The target is an HTH tetR-type domain-containing protein from Vibrio, and the binder is an antibody Fv. H: and L: mark the binder's heavy and light chains, residues without a prefix belong to the target, and numbering runs sequentially along each chain.

Target sequence: MARISAVEKERKKRIYDAVIFNIFINEGWEYITYERLSTELDVRKSTLQGYYPTRAHFSTALQDKVLPLMIEKLNFANKDAFIDSWQQALMEKRFLMVIRMFIGSALSPETSNGTRQSLNHLQREMQRTMSQEEADSAIRAVMGDSMVFIINQ

Starting binder: VH: QVQLQESGPGLVKPSQTLSLSCTVSGGSLTSGGDPWSWIRQYPGKGLEWIGYILVGDVTDYNPSLKSRITISQHTSENQFSLKLNSVTVADTAVYYCARSRNSPGGSGALDIWGQGTMVTVSS VL: QSVLTQPPSASGSPGQSVTISCTGTSSDVGRFNRISWYQHHPGKAPKLIISEVSKRPSGVPDRFSGSKSGNTASLTVSGLQAEDEAEYYCSSKLNYARYVFGGGTKLTVL

Co-folded model of the target and the binder:
Amino acid sequence: MARISAVEKERKKRIYDAVIFNIFINEGWEYITYERLSTELDVRKSTLQGYYPTRAHFSTALQDKVLPLMIEKLNFANKDAFIDSWQQALMEKRFLMVIRMFIGSALSPETSNGTRQSLNHLQREMQRTMSQEEADSAIRAVMGDSMVFIINQ
Amino acid sequence: QVQLQESGPGLVKPSQTLSLSCTVSGGSLTSGGDPWSWIRQYPGKGLEWIGYILVGDVTDYNPSLKSRITISQHTSENQFSLKLNSVTVADTAVYYCARSRNSPGGSGALDIWGQGTMVTVSS
Amino acid sequence: QSVLTQPPSASGSPGQSVTISCTGTSSDVGRFNRISWYQHHPGKAPKLIISEVSKRPSGVPDRFSGSKSGNTASLTVSGLQAEDEAEYYCSSKLNYARYVFGGGTKLTVL
């Protein structure tokens, strides 16, 4: 009785992804759990595991939505503008939540492919206006700034 | 500050389709991932939740109305819409659009409402 | 009844307190803190005055307070003022962003 079309499975995934995104952006990564989603969506946890085999897979719901929101807060005119805009953006709750999620993924024993792809995408966007060396240097600077900011919270 | 404004015809004939728009100003329809709802108030009666839409055209509808409802996003215009098919006099109501916002732990409320638009269904 | 039940009317004199009840079930009132209250003056947009049973949004006077006990939520309006005369609706969030409303209570300030 669990036979569904590929179209219907994709439709349900879009629903689940949208709810995961809303929970993330308003509450934070730590509130995205199988229990929470099972209650909110009125579906069994085993059904959700068919779409997200582990908790780390919830990040696939976020990758296409989160990066655009980060990019709109940032100034890509040059290296110094990028670093300054990142430092200002850290004071915003939603931007900080994204950074915490990114760092948390990086600290995992097996960094997800989505995390690598997000970093690569950001680097490519930066390289439209700065050299690869400048982009790499800027990324190191803002990651350091982010860690210091988080520690001092 | 986010504001909502309903628009659409005030008079619709029975059996036709009621079409309403809600324009979001002072904020983005999609950037927060918030649910955007339609609610109605029948004259002399309470409020009824009609349905919501999320980013990516994700919808959920009141089961009593589900077969007749379509809610759609129009992101380039920062609007979302309600279509209610096959209307009758019973669909005469003030129609509101509203935003839902969750709190940590899953509580949510309709924190921003439009002024409402009166729709009369009459021959 | 599968929805929230409110008294159809309530009244009080200026300066007094009035409590409006909202009764449902364990699933819509008792187990979760998902009750909100809306004030509605005719011709205006409904206004959220209480969320999460007892929390006031910014700009809502502290004379509005909310609580619950068992399967009944309550809105208390203390120090009644003429502008408090309105319809008051309780609401519960059932599933993700799905809402049910009480029938409303018309509060009259005498």

Every structure and binding outcome here is computed, not measured in an experiment.

## Step 1: L:leucine 94 to histidine

Problem: L:Leu94 sits in CDR-L3, the third binding loop of the light chain. Would you expect changing L:leucine 94 to histidine to help this binder engage the target?

Solution: Yes, it is predicted to help, and the mutation is carried forward. L:Leu94 has no steady target contact, while L:His94 just grazes Asp42. The larger changes are nearby: L:Arg34 forms a salt bridge with Asp42, the backbone of L:Asn95 hydrogen-bonds to it, and H:Asp60 rests against Ile15. In exchange, H:Asn102 loses its hydrogen bond to Asn22 and L:Lys93 its salt bridge with Glu40. A likely reason is that polar histidine suits the surroundings of an acidic residue better than greasy leucine does.

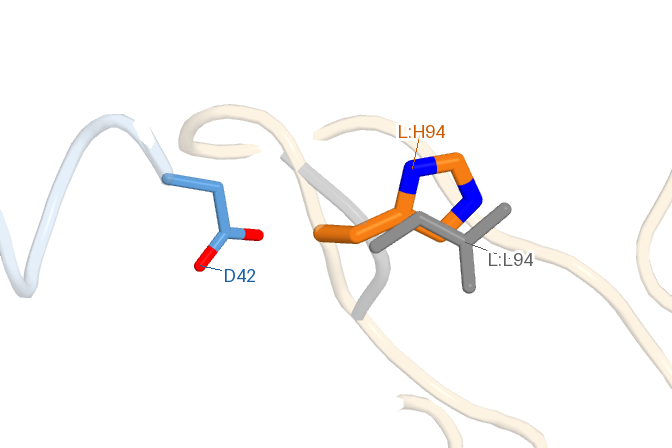
L:leucine 94 to histidine beside target Asp42, with the old side chain in gray, the new one in orange and the target in blue. Here and below, any dashes link polar atoms that lie close in one sampled model; the text follows the consensus of the predictions, so the two can differ.

## Step 2: H:glycine 33 to alanine

Problem: H:Gly33 lies in CDR-H1, the first heavy-chain loop. I'd be much obliged if you could tell me whether H:glycine 33 to alanine improves the affinity of this binder for the target.

Solution: Yes, predicted affinity improves, and alanine stays in the best design so far. Glycine offers only a backbone hydrogen bond to Asn22. Alanine keeps that bond and adds a small methyl group that packs against Phe21, Asn22 and Ile25. Filling a little nonpolar space without disturbing the backbone is the probable benefit. L:Lys93 also regains its salt bridge with Glu40, and H:Ser103 now packs on Asn26.

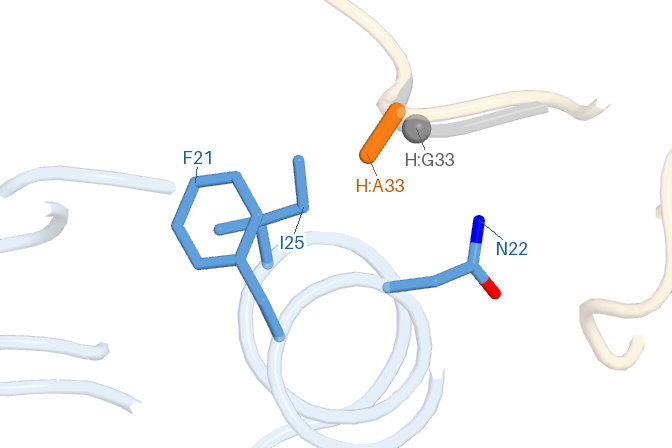
H:glycine 33 to alanine, with target Phe21, Asn22 and Ile25.

## Step 3: H:valine 58 to leucine

Problem: H:Val58 belongs to CDR-H2, the second heavy-chain loop. Could you be kind and say whether after H:valine 58 to leucine the binder attaches to the target better than before?

Solution: No, it is predicted to attach less well, so valine stays. H:Val58 packs on Arg14, Ile15 and Ala18; the longer leucine keeps the first two but loses Ala18. CDR-H1 suffers too, as the backbone hydrogen bonds from H:Ser31 to Arg94 and from H:Gly32 to Asn26 disappear. New contacts from H:Gly105 to Glu27 and L:Phe32 to Thr39 don't make up for this. Perhaps leucine is simply too big for this spot, even though it is just as nonpolar.

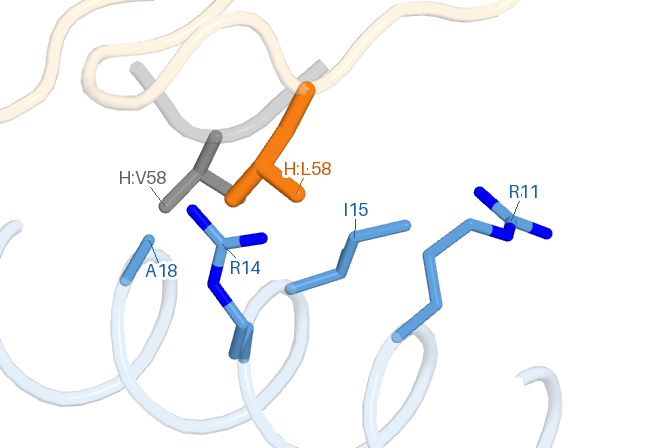
H:valine 58 to leucine, with target Arg11, Arg14, Ile15 and Ala18.

## Step 4: H:glycine 32 to alanine

Problem: H:Gly32 is in CDR-H1, next to the alanine gained in step 2. Would you expect H:glycine 32 to alanine to help this binder engage the target?

Solution: No, predicted engagement seems unaffected, and glycine is kept. The backbone at this position hydrogen-bonds to Asn22 and Asn26 both before and after. The added methyl group finds no target contact of its own, which fits the flat result.

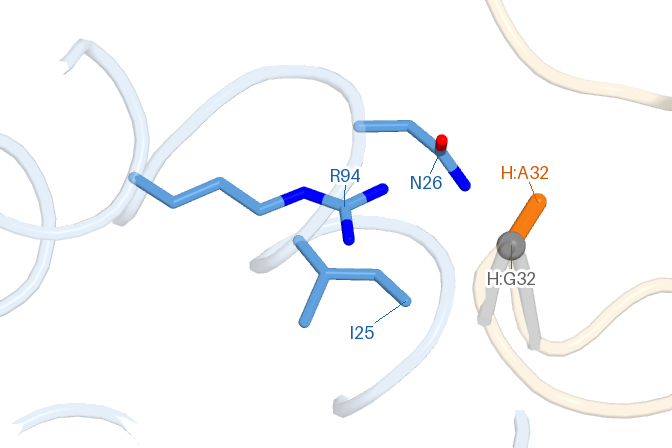
H:glycine 32 to alanine, with target Ile25, Asn26 and Arg94.

## Step 5: H:serine 31 to tryptophan

Problem: H:Ser31 is another CDR-H1 residue. I'd be much obliged if you could tell me whether H:serine 31 to tryptophan improves the affinity of this binder for the target.

Solution: No, predicted affinity drops, and serine remains. H:Ser31 uses its backbone to hydrogen-bond to Arg94. Tryptophan lies against Leu69 and Arg94 instead, and the backbone bond is gone. The extra aromatic surface apparently doesn't repay that loss, perhaps because so large a side chain is hard to fit here.

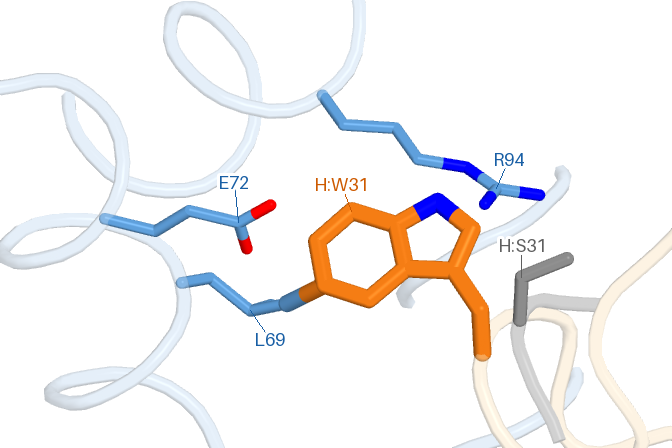
H:serine 31 to tryptophan, with target Leu69, Glu72 and Arg94.

## Step 6: L:asparagine 95 to arginine

Problem: L:Asn95 sits in CDR-L3, right after the histidine from step 1. Could you be kind and say whether after L:asparagine 95 to arginine the binder attaches to the target better than before?

Solution: No, it is predicted to attach far less well, and asparagine stays. L:Asn95 hydrogen-bonds through its side chain to the backbone of Leu41 and through its own backbone to Asp42. Arginine gains a salt bridge with Asp42 but gives up both bonds. The whole pose shifts, and backbone hydrogen bonds from H:Ser31, H:Gly32 and H:Gly56 are lost. One attractive charge pair seems a poor trade for a compact polar side chain that fits.

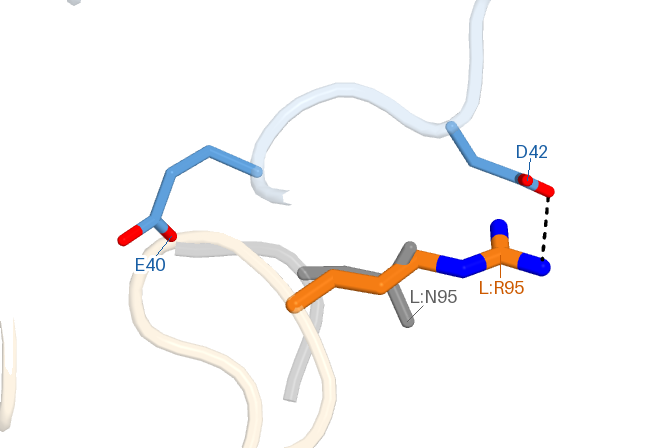
L:asparagine 95 to arginine, with target Glu40 and Asp42.

## Step 7: H:asparagine 102 to isoleucine

Problem: H:Asn102 is in CDR-H3, the third heavy-chain loop. Would you expect H:asparagine 102 to isoleucine to help this binder engage the target?

Solution: No, it is predicted to hinder engagement, so asparagine is retained. In the best design so far H:Asn102 only brushes Arg36 and Glu40; isoleucine brushes Asn22 and Arg36 just as lightly. With polar and charged neighbors all around, a greasy side chain probably has little to gain. The contacts barely change, though, so they explain the drop only in part.

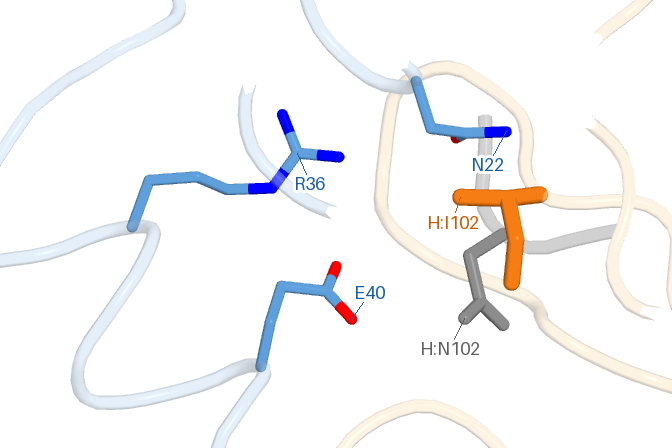
H:asparagine 102 to isoleucine, with target Asn22, Arg36 and Glu40.

## Step 8: L:arginine 34 to lysine

Problem: L:Arg34 sits in CDR-L1, the first light-chain loop. I'd be much obliged if you could tell me whether L:arginine 34 to lysine improves the affinity of this binder for the target.

Solution: No, predicted affinity is steady, and arginine stays. H-bonding to the backbone of Thr39 and a salt bridge with Asp42 are arginine's contributions. Lysine keeps the positive charge but merely skims Thr39. A loss might seem due, and the contacts don't explain why none is predicted.

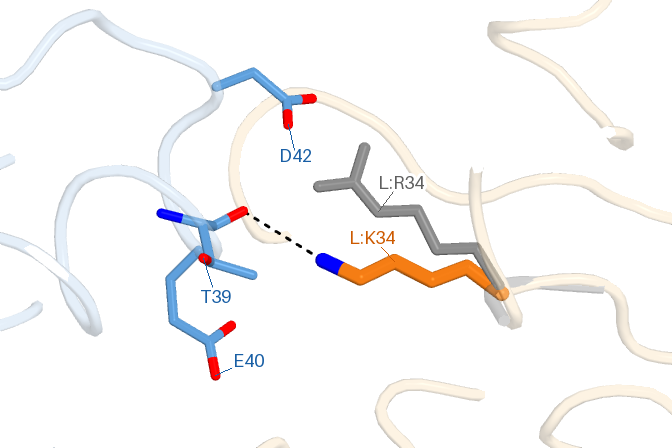
L:arginine 34 to lysine, with target Thr39, Glu40 and Asp42.

## Step 9: H:serine 103 to aspartate

Problem: H:Ser103 is in CDR-H3. Could you be kind and say whether after H:serine 103 to aspartate the binder attaches to the target better than before?

Solution: No, it is predicted to attach less well, and serine is kept. H:Ser103 packs on Asn26. Aspartate loses that contact and ends up lightly touching Glu27. Both are negatively charged, so repulsion is a reasonable suspicion.

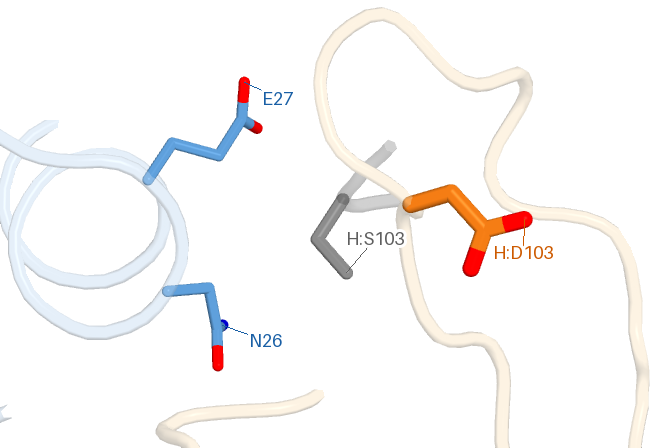
H:serine 103 to aspartate, with target Asn26 and Glu27.

## Step 10: L:asparagine 95 to aspartate

Problem: This step returns to L:Asn95 in CDR-L3, now with a negative charge of nearly the same size. Would you expect L:asparagine 95 to aspartate to help this binder engage the target?

Solution: No, it is predicted to hinder engagement, and asparagine holds its place. The hydrogen bonds to Leu41 and Asp42 vanish and the pose shifts. L:Asp95 finds a salt bridge with Arg11 but also sits near Glu8, a like charge. Elsewhere, H:Gly32 loses its backbone bonds to Asn22 and Asn26. As with arginine in step 6, a new salt bridge doesn't appear to replace what the neutral side chain provides.

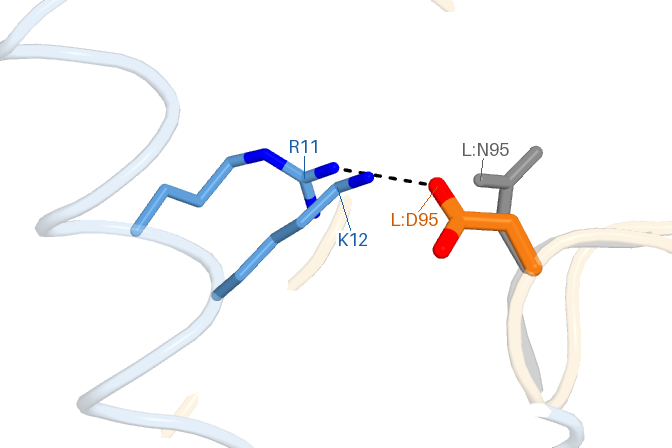
L:asparagine 95 to aspartate, with target Arg11 and Lys12.

## Step 11: H:aspartate 34 to glutamate

Problem: H:Asp34 lies in CDR-H1. I'd be much obliged if you could tell me whether H:aspartate 34 to glutamate improves the affinity of this binder for the target.

Solution: No, predicted affinity drops, and aspartate stays. Either side chain scarcely reaches Asn22, and the charge is the same. The one listed loss is the packing of H:Ser103 on Asn26. The longer side chain may crowd its surroundings, but the contacts don't settle it.

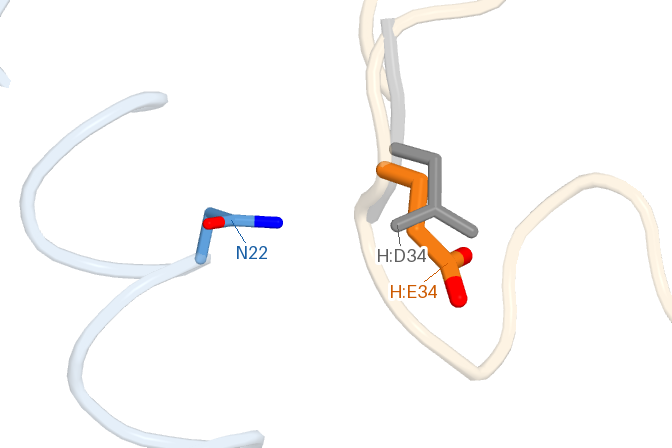
H:aspartate 34 to glutamate, with target Asn22.

## Step 12: H:serine 103 to leucine

Problem: Back at H:Ser103 in CDR-H3, this mutation swaps a small polar side chain for a larger nonpolar one. Could you be kind and say whether after H:serine 103 to leucine the binder attaches to the target better than before?

Solution: No, weaker attachment is predicted, and serine remains. Leucine gives up the packing on Asn26 and makes only a faint contact with Glu40. A nonpolar side chain likely has no suitable partner there.

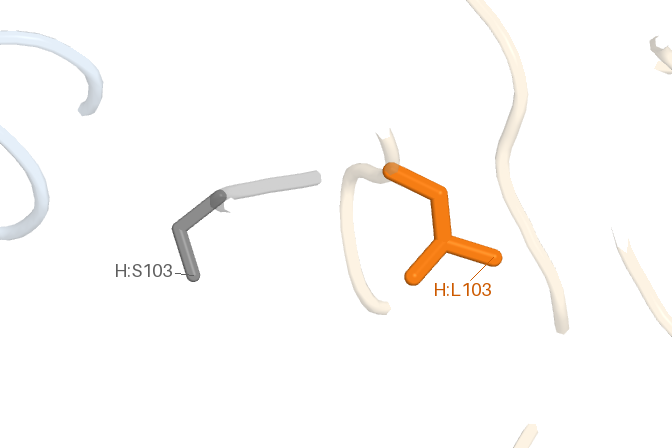
H:serine 103 to leucine, with no target residue close enough to be drawn.

## Step 13: H:glycine 32 to asparagine

Problem: H:Gly32 in CDR-H1 comes up again, this time gaining a polar side chain. Would you expect H:glycine 32 to asparagine to help this binder engage the target?

Solution: Yes, it is predicted to help, and asparagine joins the best design so far. The backbone bonds to Asn22 and Asn26 persist, and the new side chain hydrogen-bonds to Arg94. This comes despite losing the L:Lys93 salt bridge with Glu40 and the L:Tyr96 hydrogen bond to Asn22. Since alanine made no difference here in step 4, the polar group, not mere size, is the likely source of the gain.

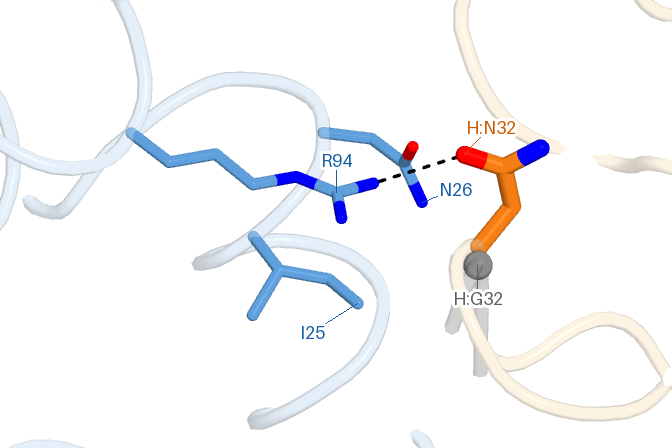
H:glycine 32 to asparagine, with target Ile25, Asn26 and Arg94.

## Step 14: H:serine 103 to threonine

Problem: H:Ser103 in CDR-H3 now gains one methyl group and keeps its hydroxyl. I'd be much obliged if you could tell me whether H:serine 103 to threonine improves the affinity of this binder for the target.

Solution: No, predicted affinity is steady, and serine stays. Threonine still packs on Asn26 and reaches Glu27 as well, while L:Tyr96 recovers its hydrogen bond to Asn22. Being small, neutral and polar like serine, it is plausibly tolerated for that reason, but the added contacts bring no predicted gain.

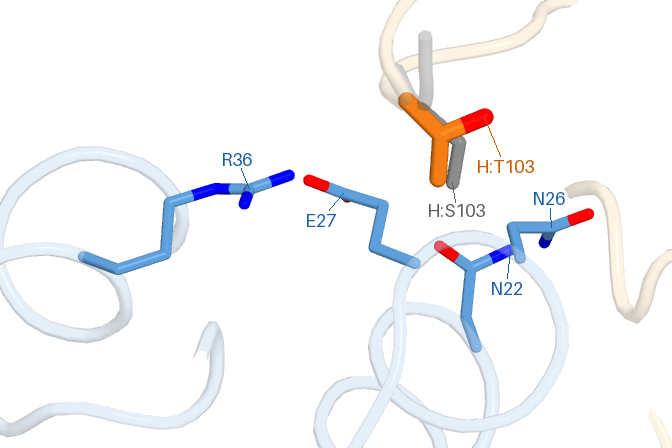
H:serine 103 to threonine, with target Asn22, Asn26, Glu27 and Arg36.

## Step 15: H:serine 103 to glutamate

Problem: The same CDR-H3 position now receives a longer, negatively charged side chain. Could you be kind and say whether after H:serine 103 to glutamate the binder attaches to the target better than before?

Solution: No, much poorer attachment is predicted, and serine is kept. Glutamate drops the packing on Asn26 and hovers by Glu27, where like charges probably repel, as suspected for aspartate in step 9. H:Ser31 and H:Asn32 also lose their hydrogen bonds to Arg94. New bonds from H:Asn32 to Asn26, H:Thr59 to Arg11 and H:Gly105 to Glu27 don't rescue the design.

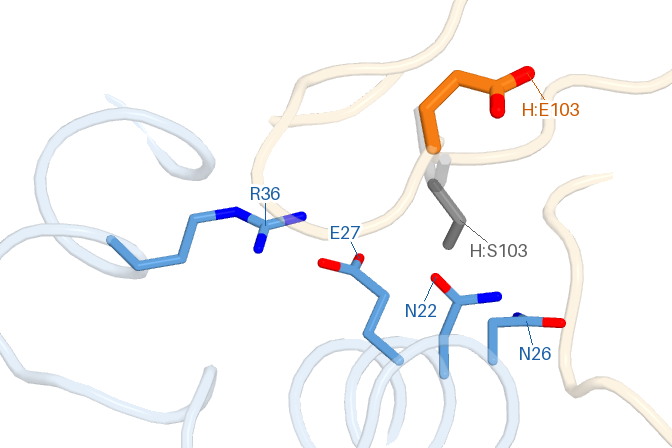
H:serine 103 to glutamate, with target Asn22, Asn26, Glu27 and Arg36.

## Step 16: L:lysine 93 to arginine

Problem: L:Lys93 sits in CDR-L3. Would you expect L:lysine 93 to arginine to help this binder engage the target?

Solution: No, predicted engagement seems unaffected, and lysine stays. Lysine only grazes Glu40, whereas arginine forms a salt bridge with it. The contacts alone would suggest a gain; perhaps a salt bridge at this position is worth little overall.

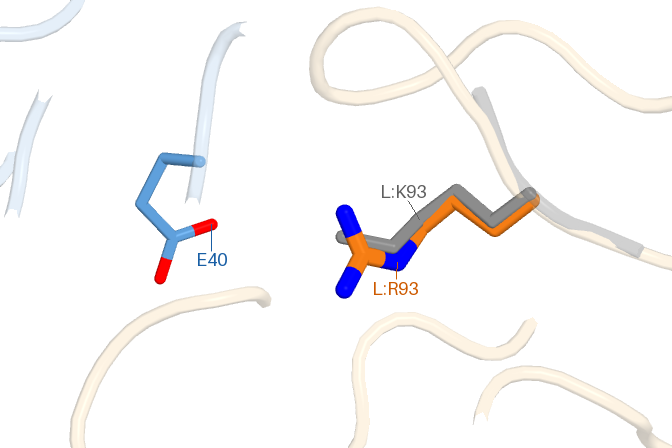
L:lysine 93 to arginine, with target Glu40.

## What this target wants from a binder

The best design overall is the one from step 13, carrying L:His94, H:Ala33 and H:Asn32. It is predicted to bind far better than the starting design.

Final binder: VH: QVQLQESGPGLVKPSQTLSLSCTVSGGSLTSNADPWSWIRQYPGKGLEWIGYILVGDVTDYNPSLKSRITISQHTSENQFSLKLNSVTVADTAVYYCARSRNSPGGSGALDIWGQGTMVTVSS VL: QSVLTQPPSASGSPGQSVTISCTGTSSDVGRFNRISWYQHHPGKAPKLIISEVSKRPSGVPDRFSGSKSGNTASLTVSGLQAEDEAEYYCSSKHNYARYVFGGGTKLTVL

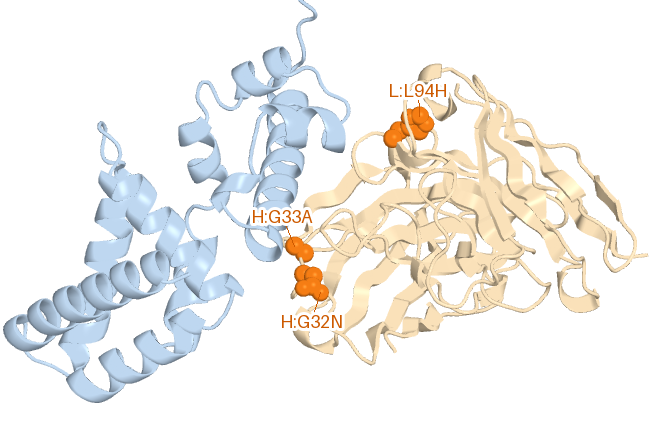
The whole final complex, with the target in pale blue, the binder in pale orange and the side chains that differ from the start as orange spheres.

The predictions favor a closely fitted CDR-H1. Position H:33 wants a small nonpolar side chain against Phe21 and Ile25, and H:32 a polar one that can reach Arg94. H:Ser31 is best left small, so that its backbone can bond to Arg94. In CDR-H2, valine at H:58 suits the patch around Ile15 and Ala18 better than leucine.

In CDR-H3, H:103 wants a small, neutral, polar side chain beside Asn26: serine and threonine do equally well, while leucine, aspartate and especially glutamate are predicted to cost binding. Negative charge near Glu27 is best avoided.

On the light chain, L:Asn95 is worth protecting, since both charged replacements shift the pose, and histidine is favored over leucine at L:94 near Asp42. Positions L:34 and L:93 accept either lysine or arginine. The broader lesson is that a new salt bridge is no guarantee of a better prediction, particularly when it displaces a side chain that already fits.